Mutating a nanobody against a helix-turn-helix protein

The target was a helix-turn-helix DNA binding domain protein from unclassified Zierdtviridae.

Target sequence: MATTAALDARMADLTATADKYGWTVTRMGRMLLCERDGDHIGIDVSASTGTVTTATRERAGSGGYRTALTRCERDDVTGKPVPKLDTVRGWLAERR

Starting nanobody, numbered sequentially along the chain: EVQLVESGGGLVQAGGSLRLSCVASGITSISSNMAWYRQPPGNERDWVATIFGSMPFYADSVKGRFTVSRDNAKNTLYLQMNSLEPEDTATYYCWDAKRKIWGQGTLVTVSS

This is the structural model for those sequences.
Amino acid sequence: MATTAALDARMADLTATADKYGWTVTRMGRMLLCERDGDHIGIDVSASTGTVTTATRERAGSGGYRTALTRCERDDVTGKPVPKLDTVRGWLAERR
Amino acid sequence: EVQLVESGGGLVQAGGSLRLSCVASGITSISSNMAWYRQPPGNERDWVATIFGSMPFYADSVKGRFTVSRDNAKNTLYLQMNSLEPEDTATYYCWDAKRKIWGQGTLVTVSS
């Protein structure tokens, strides 16, 4: 399947963020797989628009518990939806 | 030396099932990022499934039919293949994404 420029740009951006915070990153088509100290994050990006469509995380020591980001989270203060991209950037930026 | 050895391939009728195994030797544990690929006769090697930690990911063509799993105690990666179709005929390869090594492959032939 051909990769769009929007997809490539998003992947480069997310990879740079992941690298900054010490994640080992593997790109698999439209998915970005990030691992750090036993933590795993899988990020799915739209091939046509470059938007984050879903993401899943598994924390080290959780016994395989997974958090799925299929809907936007809501800001605790404003109540407004948080873009999935911002949520994922927050996951990558968490302290080690 | 680290080696990946696939087994469980064979001839099966359409609609049948097979379970492939990939046993790793020369290491204490398989990588978090392990995958199955397949190469149909005369074609390129195509991605089939990945297990990343405990999170499985699948190519669209196999979703709902194939299940990837791991047994860390046995240093083994599995691929359960159900509802096999003639289009699934291929040599199946195990891939360790961290170490960047391939297994030797196991042939699956699905007859109509």

All structures and changes in binding described here were computed from predicted interfaces, not measured.

The first candidate combined Ile30→Arg in the binder's CDR1 loop with Ser54→Arg and Met55→Leu in CDR2. Ile30 had no consistent target contact, Ser54 hydrogen-bonded to target Glu58 and Arg66, and Met55 lay against target His40, Thr56 and Arg66. Predicted affinity was essentially unchanged, so the starting design remained the reference, the best so far. Arg30 found no steady partner, Arg54 kept a backbone bond to target Glu58, and Leu55 touched more of the target, while binder Ser32 lost its hydrogen bond to target His40. Gains and losses may have cancelled.

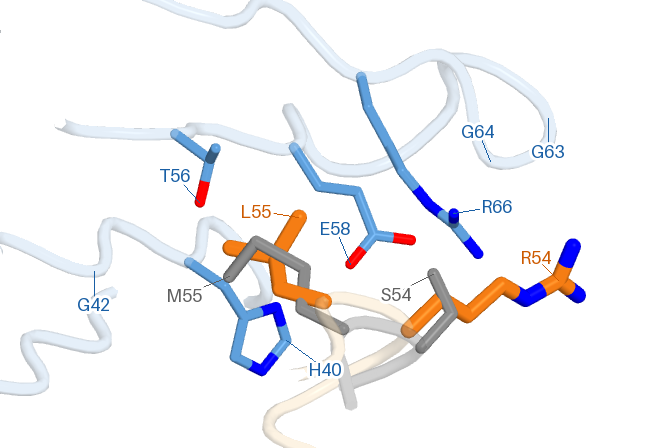
Met55→Leu and Ser54→Arg near target His40, Thr56, Glu58 and Arg66, with old side chains gray, new ones orange and target residues blue. Only one of the repeated predictions is pictured each time, with dashes for its possible hydrogen bonds; the discussion ignores those that don't recur across predictions.

Next came Asn33→Ile in CDR1, where the asparagine only grazed target Thr26 and Leu33. Predicted affinity rose, and this candidate became the reference. Isoleucine packed against both residues, and binder Lys98 gained a salt bridge to target Glu35. A nonpolar side chain probably suited the leucine and the threonine methyl group on these target strands better than a polar amide did.

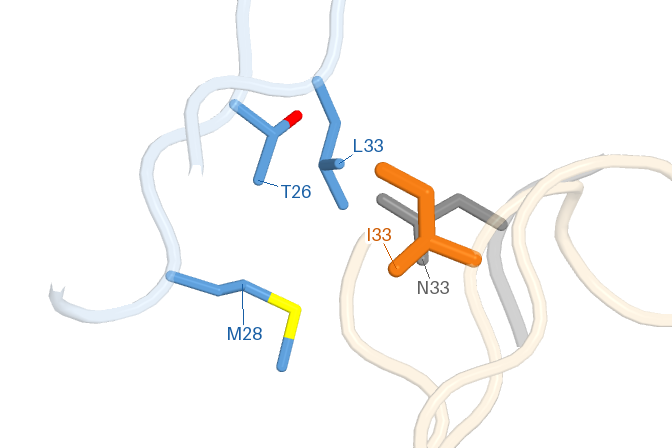
Asn33→Ile beside target Thr26, Met28 and Leu33.

Phe52→Val replaced a CDR2 ring that covered target Leu33, Cys34, Glu35, His40 and Ile41. The predicted effect was strongly negative. Valine reached only target Leu33 and His40, and binder Ile33 lost contact with target Thr26. Valine was likely too short to fill this space.

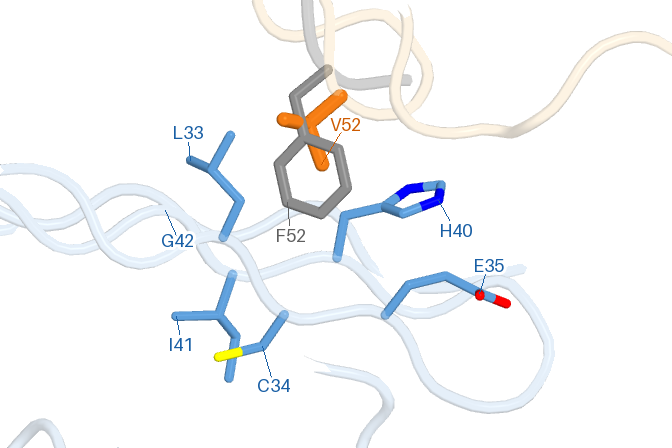
Phe52→Val among target Leu33, Cys34, Glu35, His40 and Ile41.

Ser54→Tyr altered a CDR2 residue that made both a backbone and a side-chain hydrogen bond with target Glu58. The candidate was inferior by the score. Tyrosine made a backbone bond to target Arg66 instead, and its ring found no packing partner. It may have given up the glutamate bonds without enough in return.

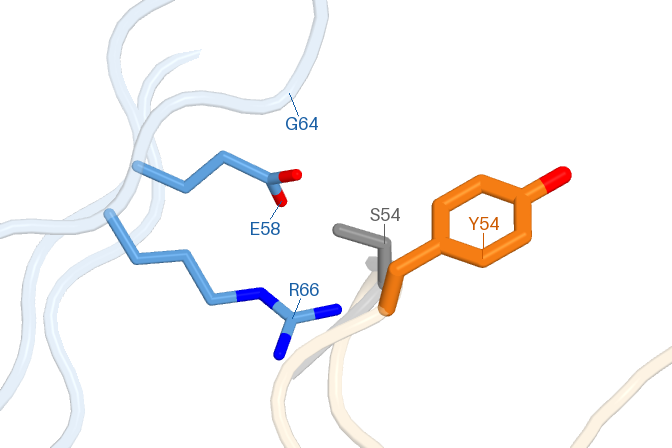
Ser54→Tyr near target Glu58, Gly64 and Arg66.

Phe52→Arg returned to the ring lying across target Leu33, His40 and their neighbours. Predicted affinity fell steeply. The binder could not be placed reliably, so there were no new contacts to interpret. One plausible cause was the cost of burying a charge where a hydrophobic group had been.

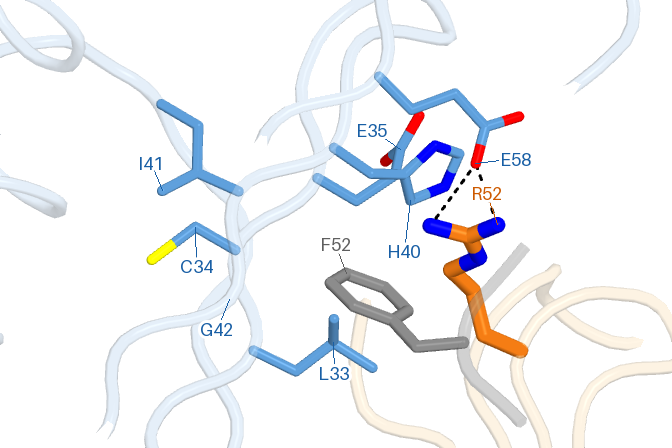
Phe52→Arg with target Leu33, Glu35, His40 and Glu58.

Pro56→Met changed a CDR2 residue that only brushed target Arg66. It was predicted to impair binding. Methionine made no lasting contact, and neighbouring Met55 lost its packing against target Ile41 and Glu58. Because proline restricts the backbone, it may have served mainly to hold the loop in shape.

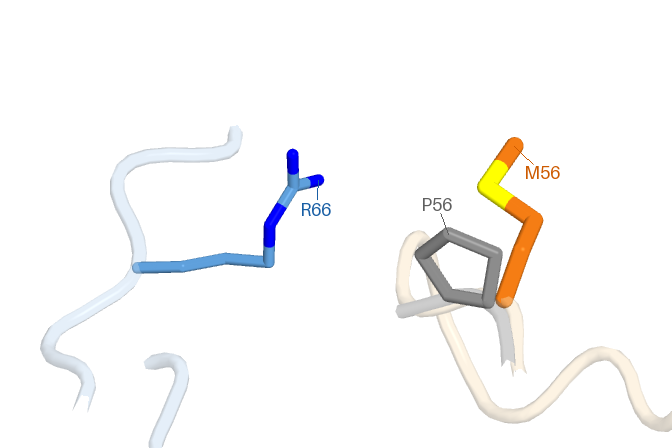
Pro56→Met beside target Arg66.

Phe52→Leu put an aliphatic side chain in place of the ring contacting target Leu33, Cys34, Glu35, His40 and Ile41. The predicted effect was positive, and the new reference carried both Ile33 and Leu52. Leucine touched target Leu33, Glu35 and His40, while binder Thr50 gained contact with target Met28 and binder Phe57 with target Gly42. Longer than valine, smaller than phenylalanine and uncharged, leucine may have filled the site while letting its neighbours settle closer.

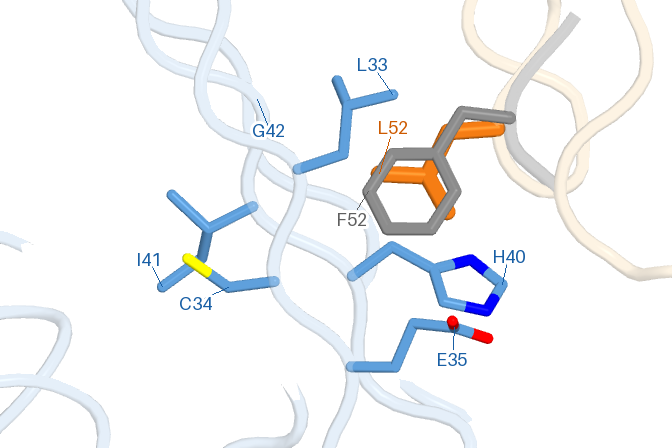
Phe52→Leu among target Leu33, Glu35, His40 and Gly42.

In CDR1, Ser32→Ala removed a hydroxyl that hydrogen-bonded to target Glu35. Predicted affinity was lower. Alanine rested against target His40, but target Glu35 also lost its contacts with binder Leu52 and Lys98, and binder Ile33 left target Thr26. The hydroxyl probably helped position this part of the interface.

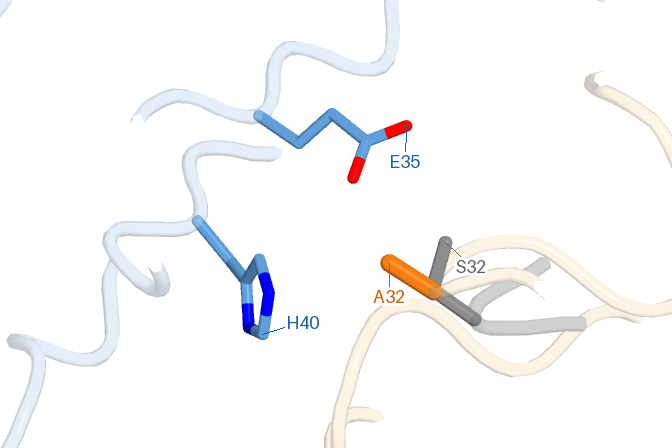
Ser32→Ala near target Glu35 and His40.

Thr50→Ser took a methyl group from a CDR2 residue lying against target Met28. The candidate was far inferior by the score. Serine still touched that methionine, but binder Ser32 and Leu52 lost target Glu35, and binder Met55 lost target Ile41. The methyl may have helped seat the binder, although other contacts formed and the pattern did not readily explain so large a penalty.

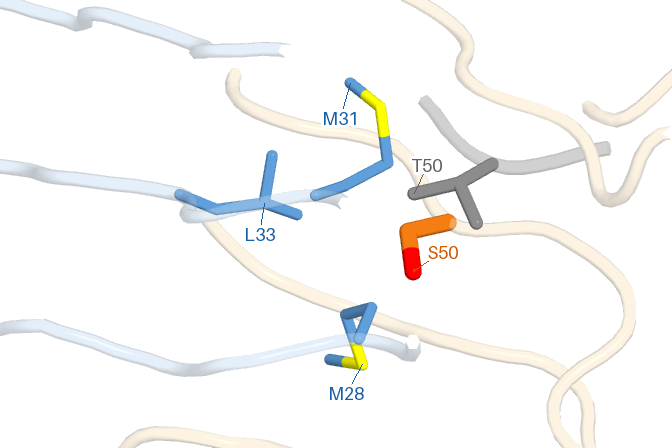
Thr50→Ser beside target Met28, Met31 and Leu33.

Ile33→His exchanged the CDR1 side chain packed against target Thr26 and Leu33. This was predicted to impair binding severely. Histidine kept only the threonine contact, binder Tyr37 and Thr50 came away from target Met28, and binder Lys63 approached the similarly charged target Arg30. A bulkier, more polar ring apparently fitted the patch poorly and shifted the binder.

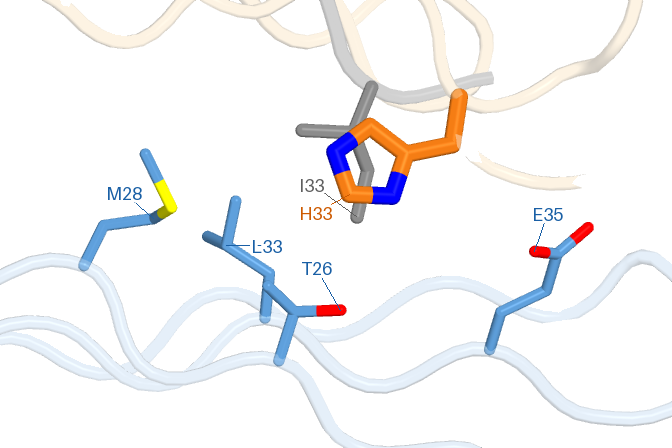
Ile33→His near target Thr26, Met28, Leu33 and Glu35.

Another candidate joined Ile33→Val and Ser54→Arg with Lys98→Gln in CDR3. In the reference, Ile33 touched target Thr26 and Leu33, Ser54 bonded to target Glu58, and Lys98 paired with target Glu35. Predicted affinity was higher, and all three mutations passed into the reference. Valine preserved the isoleucine's contacts, Arg54 made a backbone bond to target Arg66, and Gln98 merely skimmed target Thr24 and Thr26. Binder Ser32 gained a bond to target His40, and binder Leu52 traded target Glu35 for Ile41. A better overall fit may have outweighed the lost salt bridge and Glu58 bonds, but no single mutation could be credited.

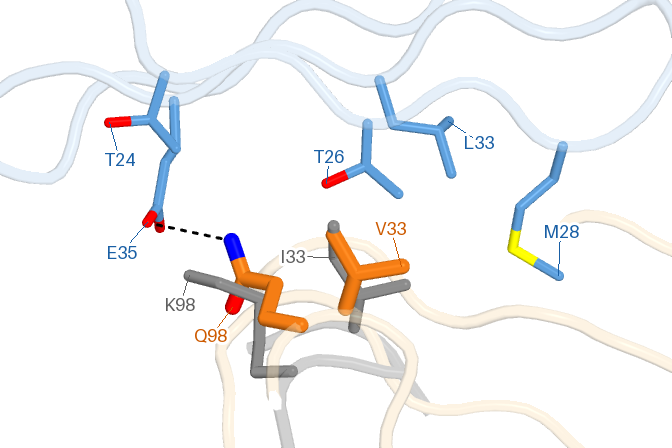
Ile33→Val and Lys98→Gln with target Thr24, Thr26, Leu33 and Glu35.

Val33→Asn, Leu52→Phe and Met55→Leu were then made together. Val33 had contacted target Thr26 and Leu33, and Leu52 target Leu33, His40 and Ile41, while Met55 spanned target His40, Ile41, Thr56, Arg57, Glu58 and Arg66. Predicted affinity fell sharply. Asn33 made only glancing contact, Phe52 spread onto target Cys34 and Glu35 but missed Ile41, and Leu55 kept the methionine's partners. Given the earlier single mutations, the reversions at 33 and 52 were the likelier causes.

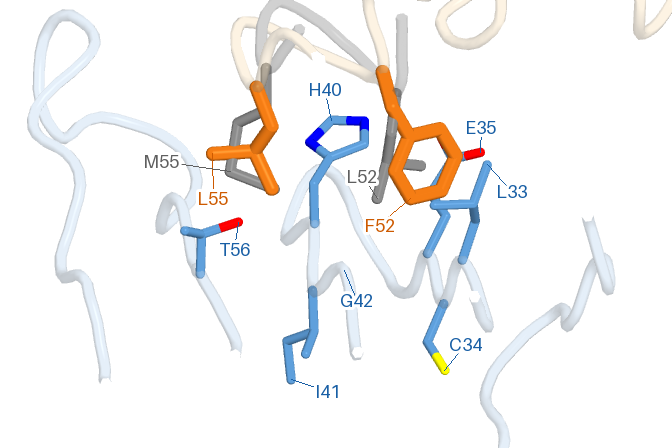
Met55→Leu and Leu52→Phe among target Leu33, Glu35, His40 and Thr56.

Leu52→Phe was also tried alone, at the position touching target Leu33, His40 and Ile41. Its predicted effect was negative. The ring again reached target Cys34 and Glu35, while binder Thr50 lost target Met28, a contact it had gained when leucine arrived. This supported the idea that the larger side chain touched more residues itself but fitted less well with its neighbours.

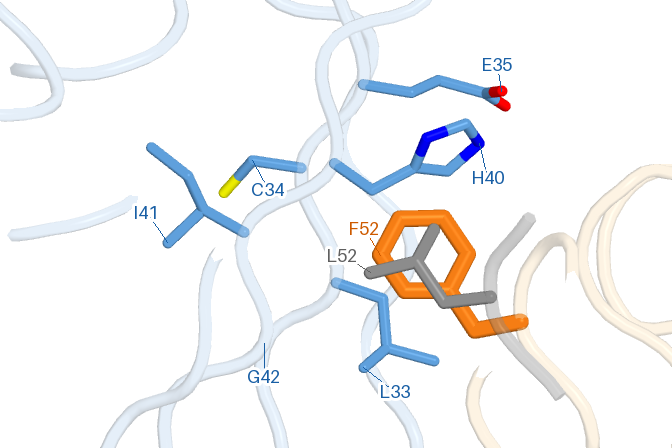
Leu52→Phe beside target Leu33, Cys34, Glu35, His40 and Ile41.

Val33→Thr swapped a methyl for a hydroxyl in the side chain resting on target Thr26 and Leu33. Predicted affinity was much lower. Threonine made only faint contact with target Met28 and Leu33. Since valine and threonine have nearly the same shape, polarity was the likely problem, consistent with asparagine and histidine at this position.

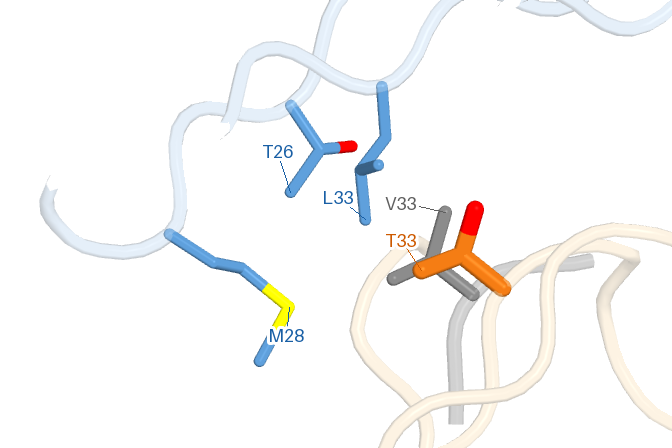
Val33→Thr near target Thr26, Met28 and Leu33.

Ser32→Thr was combined with Val33→Asn and Leu52→Phe. Ser32 had hydrogen-bonded to target His40, while Val33 and Leu52 together covered target Thr26, Leu33, His40 and Ile41. By the score, the candidate was greatly inferior. Thr32 kept the bond, Asn33 scarcely reached the target, and Phe52 exchanged target Ile41 for Cys34 and Glu35. The two reversions could have accounted for the loss, leaving the effect of Thr32 unknown.

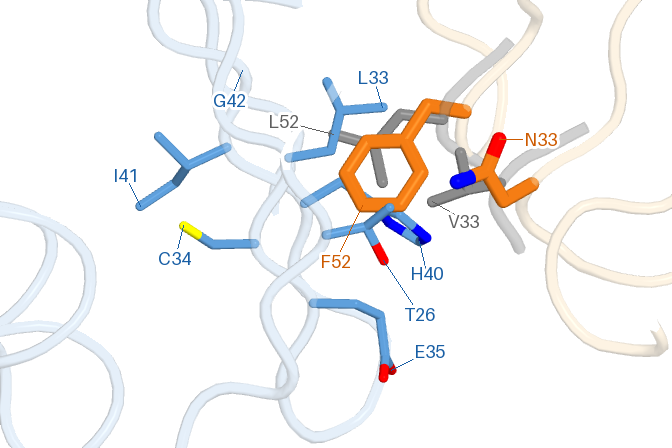
Leu52→Phe and Val33→Asn with target Thr26, Leu33, Glu35 and His40.

Gly53→Leu, Met55→Asn and Pro56→Thr all fell within CDR2. Gly53 lightly touched target His40 and Pro56 target Arg66, while Met55 packed broadly across those residues and the surface between them. The predicted effect was large and negative. No dependable bound arrangement emerged, so contacts offered no explanation. Making position 55 polar, or altering the loop's backbone preferences by replacing glycine and proline, could each have contributed.

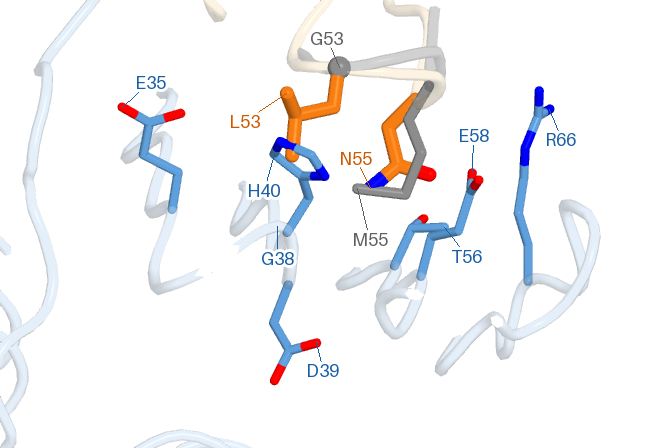
Met55→Asn and Gly53→Leu, laid onto the reference's pose, near target His40, Thr56, Glu58 and Arg66.

Met55→Leu on its own changed the side chain spanning target His40, Ile41, Thr56, Arg57, Glu58 and Arg66. Predicted affinity stayed about level, and the reference kept methionine. Leucine retained all those partners except Ile41, suggesting that either hydrophobic side chain could cover this surface.

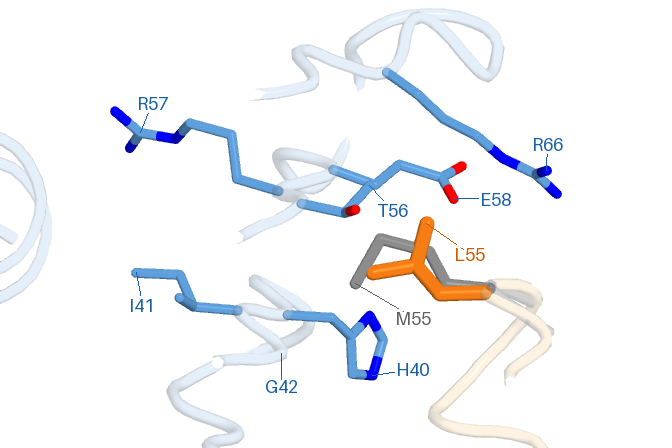
Met55→Leu among target His40, Ile41, Thr56, Arg57, Glu58 and Arg66.

The best design overall carried Asn33→Val, Phe52→Leu, Ser54→Arg and Lys98→Gln relative to the start. Its predicted affinity was far higher than the starting nanobody's, and its interface was modelled with confidence.

Final sequence: EVQLVESGGGLVQAGGSLRLSCVASGITSISSVMAWYRQPPGNERDWVATILGRMPFYADSVKGRFTVSRDNAKNTLYLQMNSLEPEDTATYYCWDAQRKIWGQGTLVTVSS

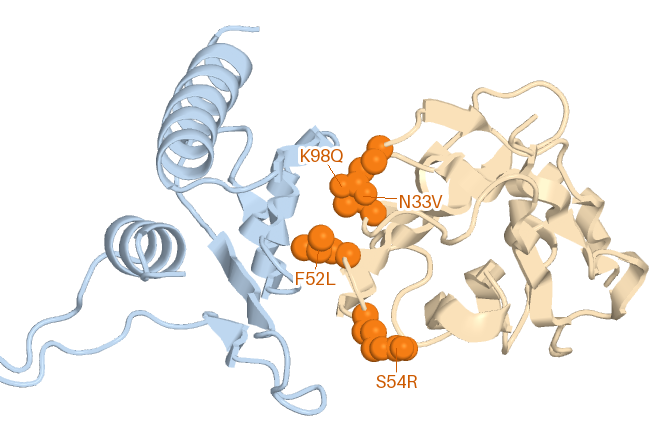
The whole final complex, with the target pale blue, the binder pale orange and the side chains that differ from the start as orange spheres.

Against this target, the predictions favored well-fitted hydrophobic side chains from CDR1 and CDR2 lying across the target's strands. Binder position 33 did best with valine or isoleucine against target Thr26 and Leu33, and position 52 with leucine against target Leu33, His40 and Ile41. Position 55 accepted methionine or leucine over the surface from target His40 to Arg66. Around this core, the predictions favored keeping Ser32 as a hydrogen-bond partner, Thr50 against target Met28, and Pro56, probably for loop shape. Binder Tyr37, Trp47 and Phe57 added aromatic packing around target Met28 and Met31 but were never varied, and Arg54 and Gln98 were supported only in combination. The choices to avoid, by these predictions, were polar residues at 33, a short or charged side chain at 52 and, less severely, phenylalanine there, along with alanine at 32, serine at 50, tyrosine at 54 and methionine at 56.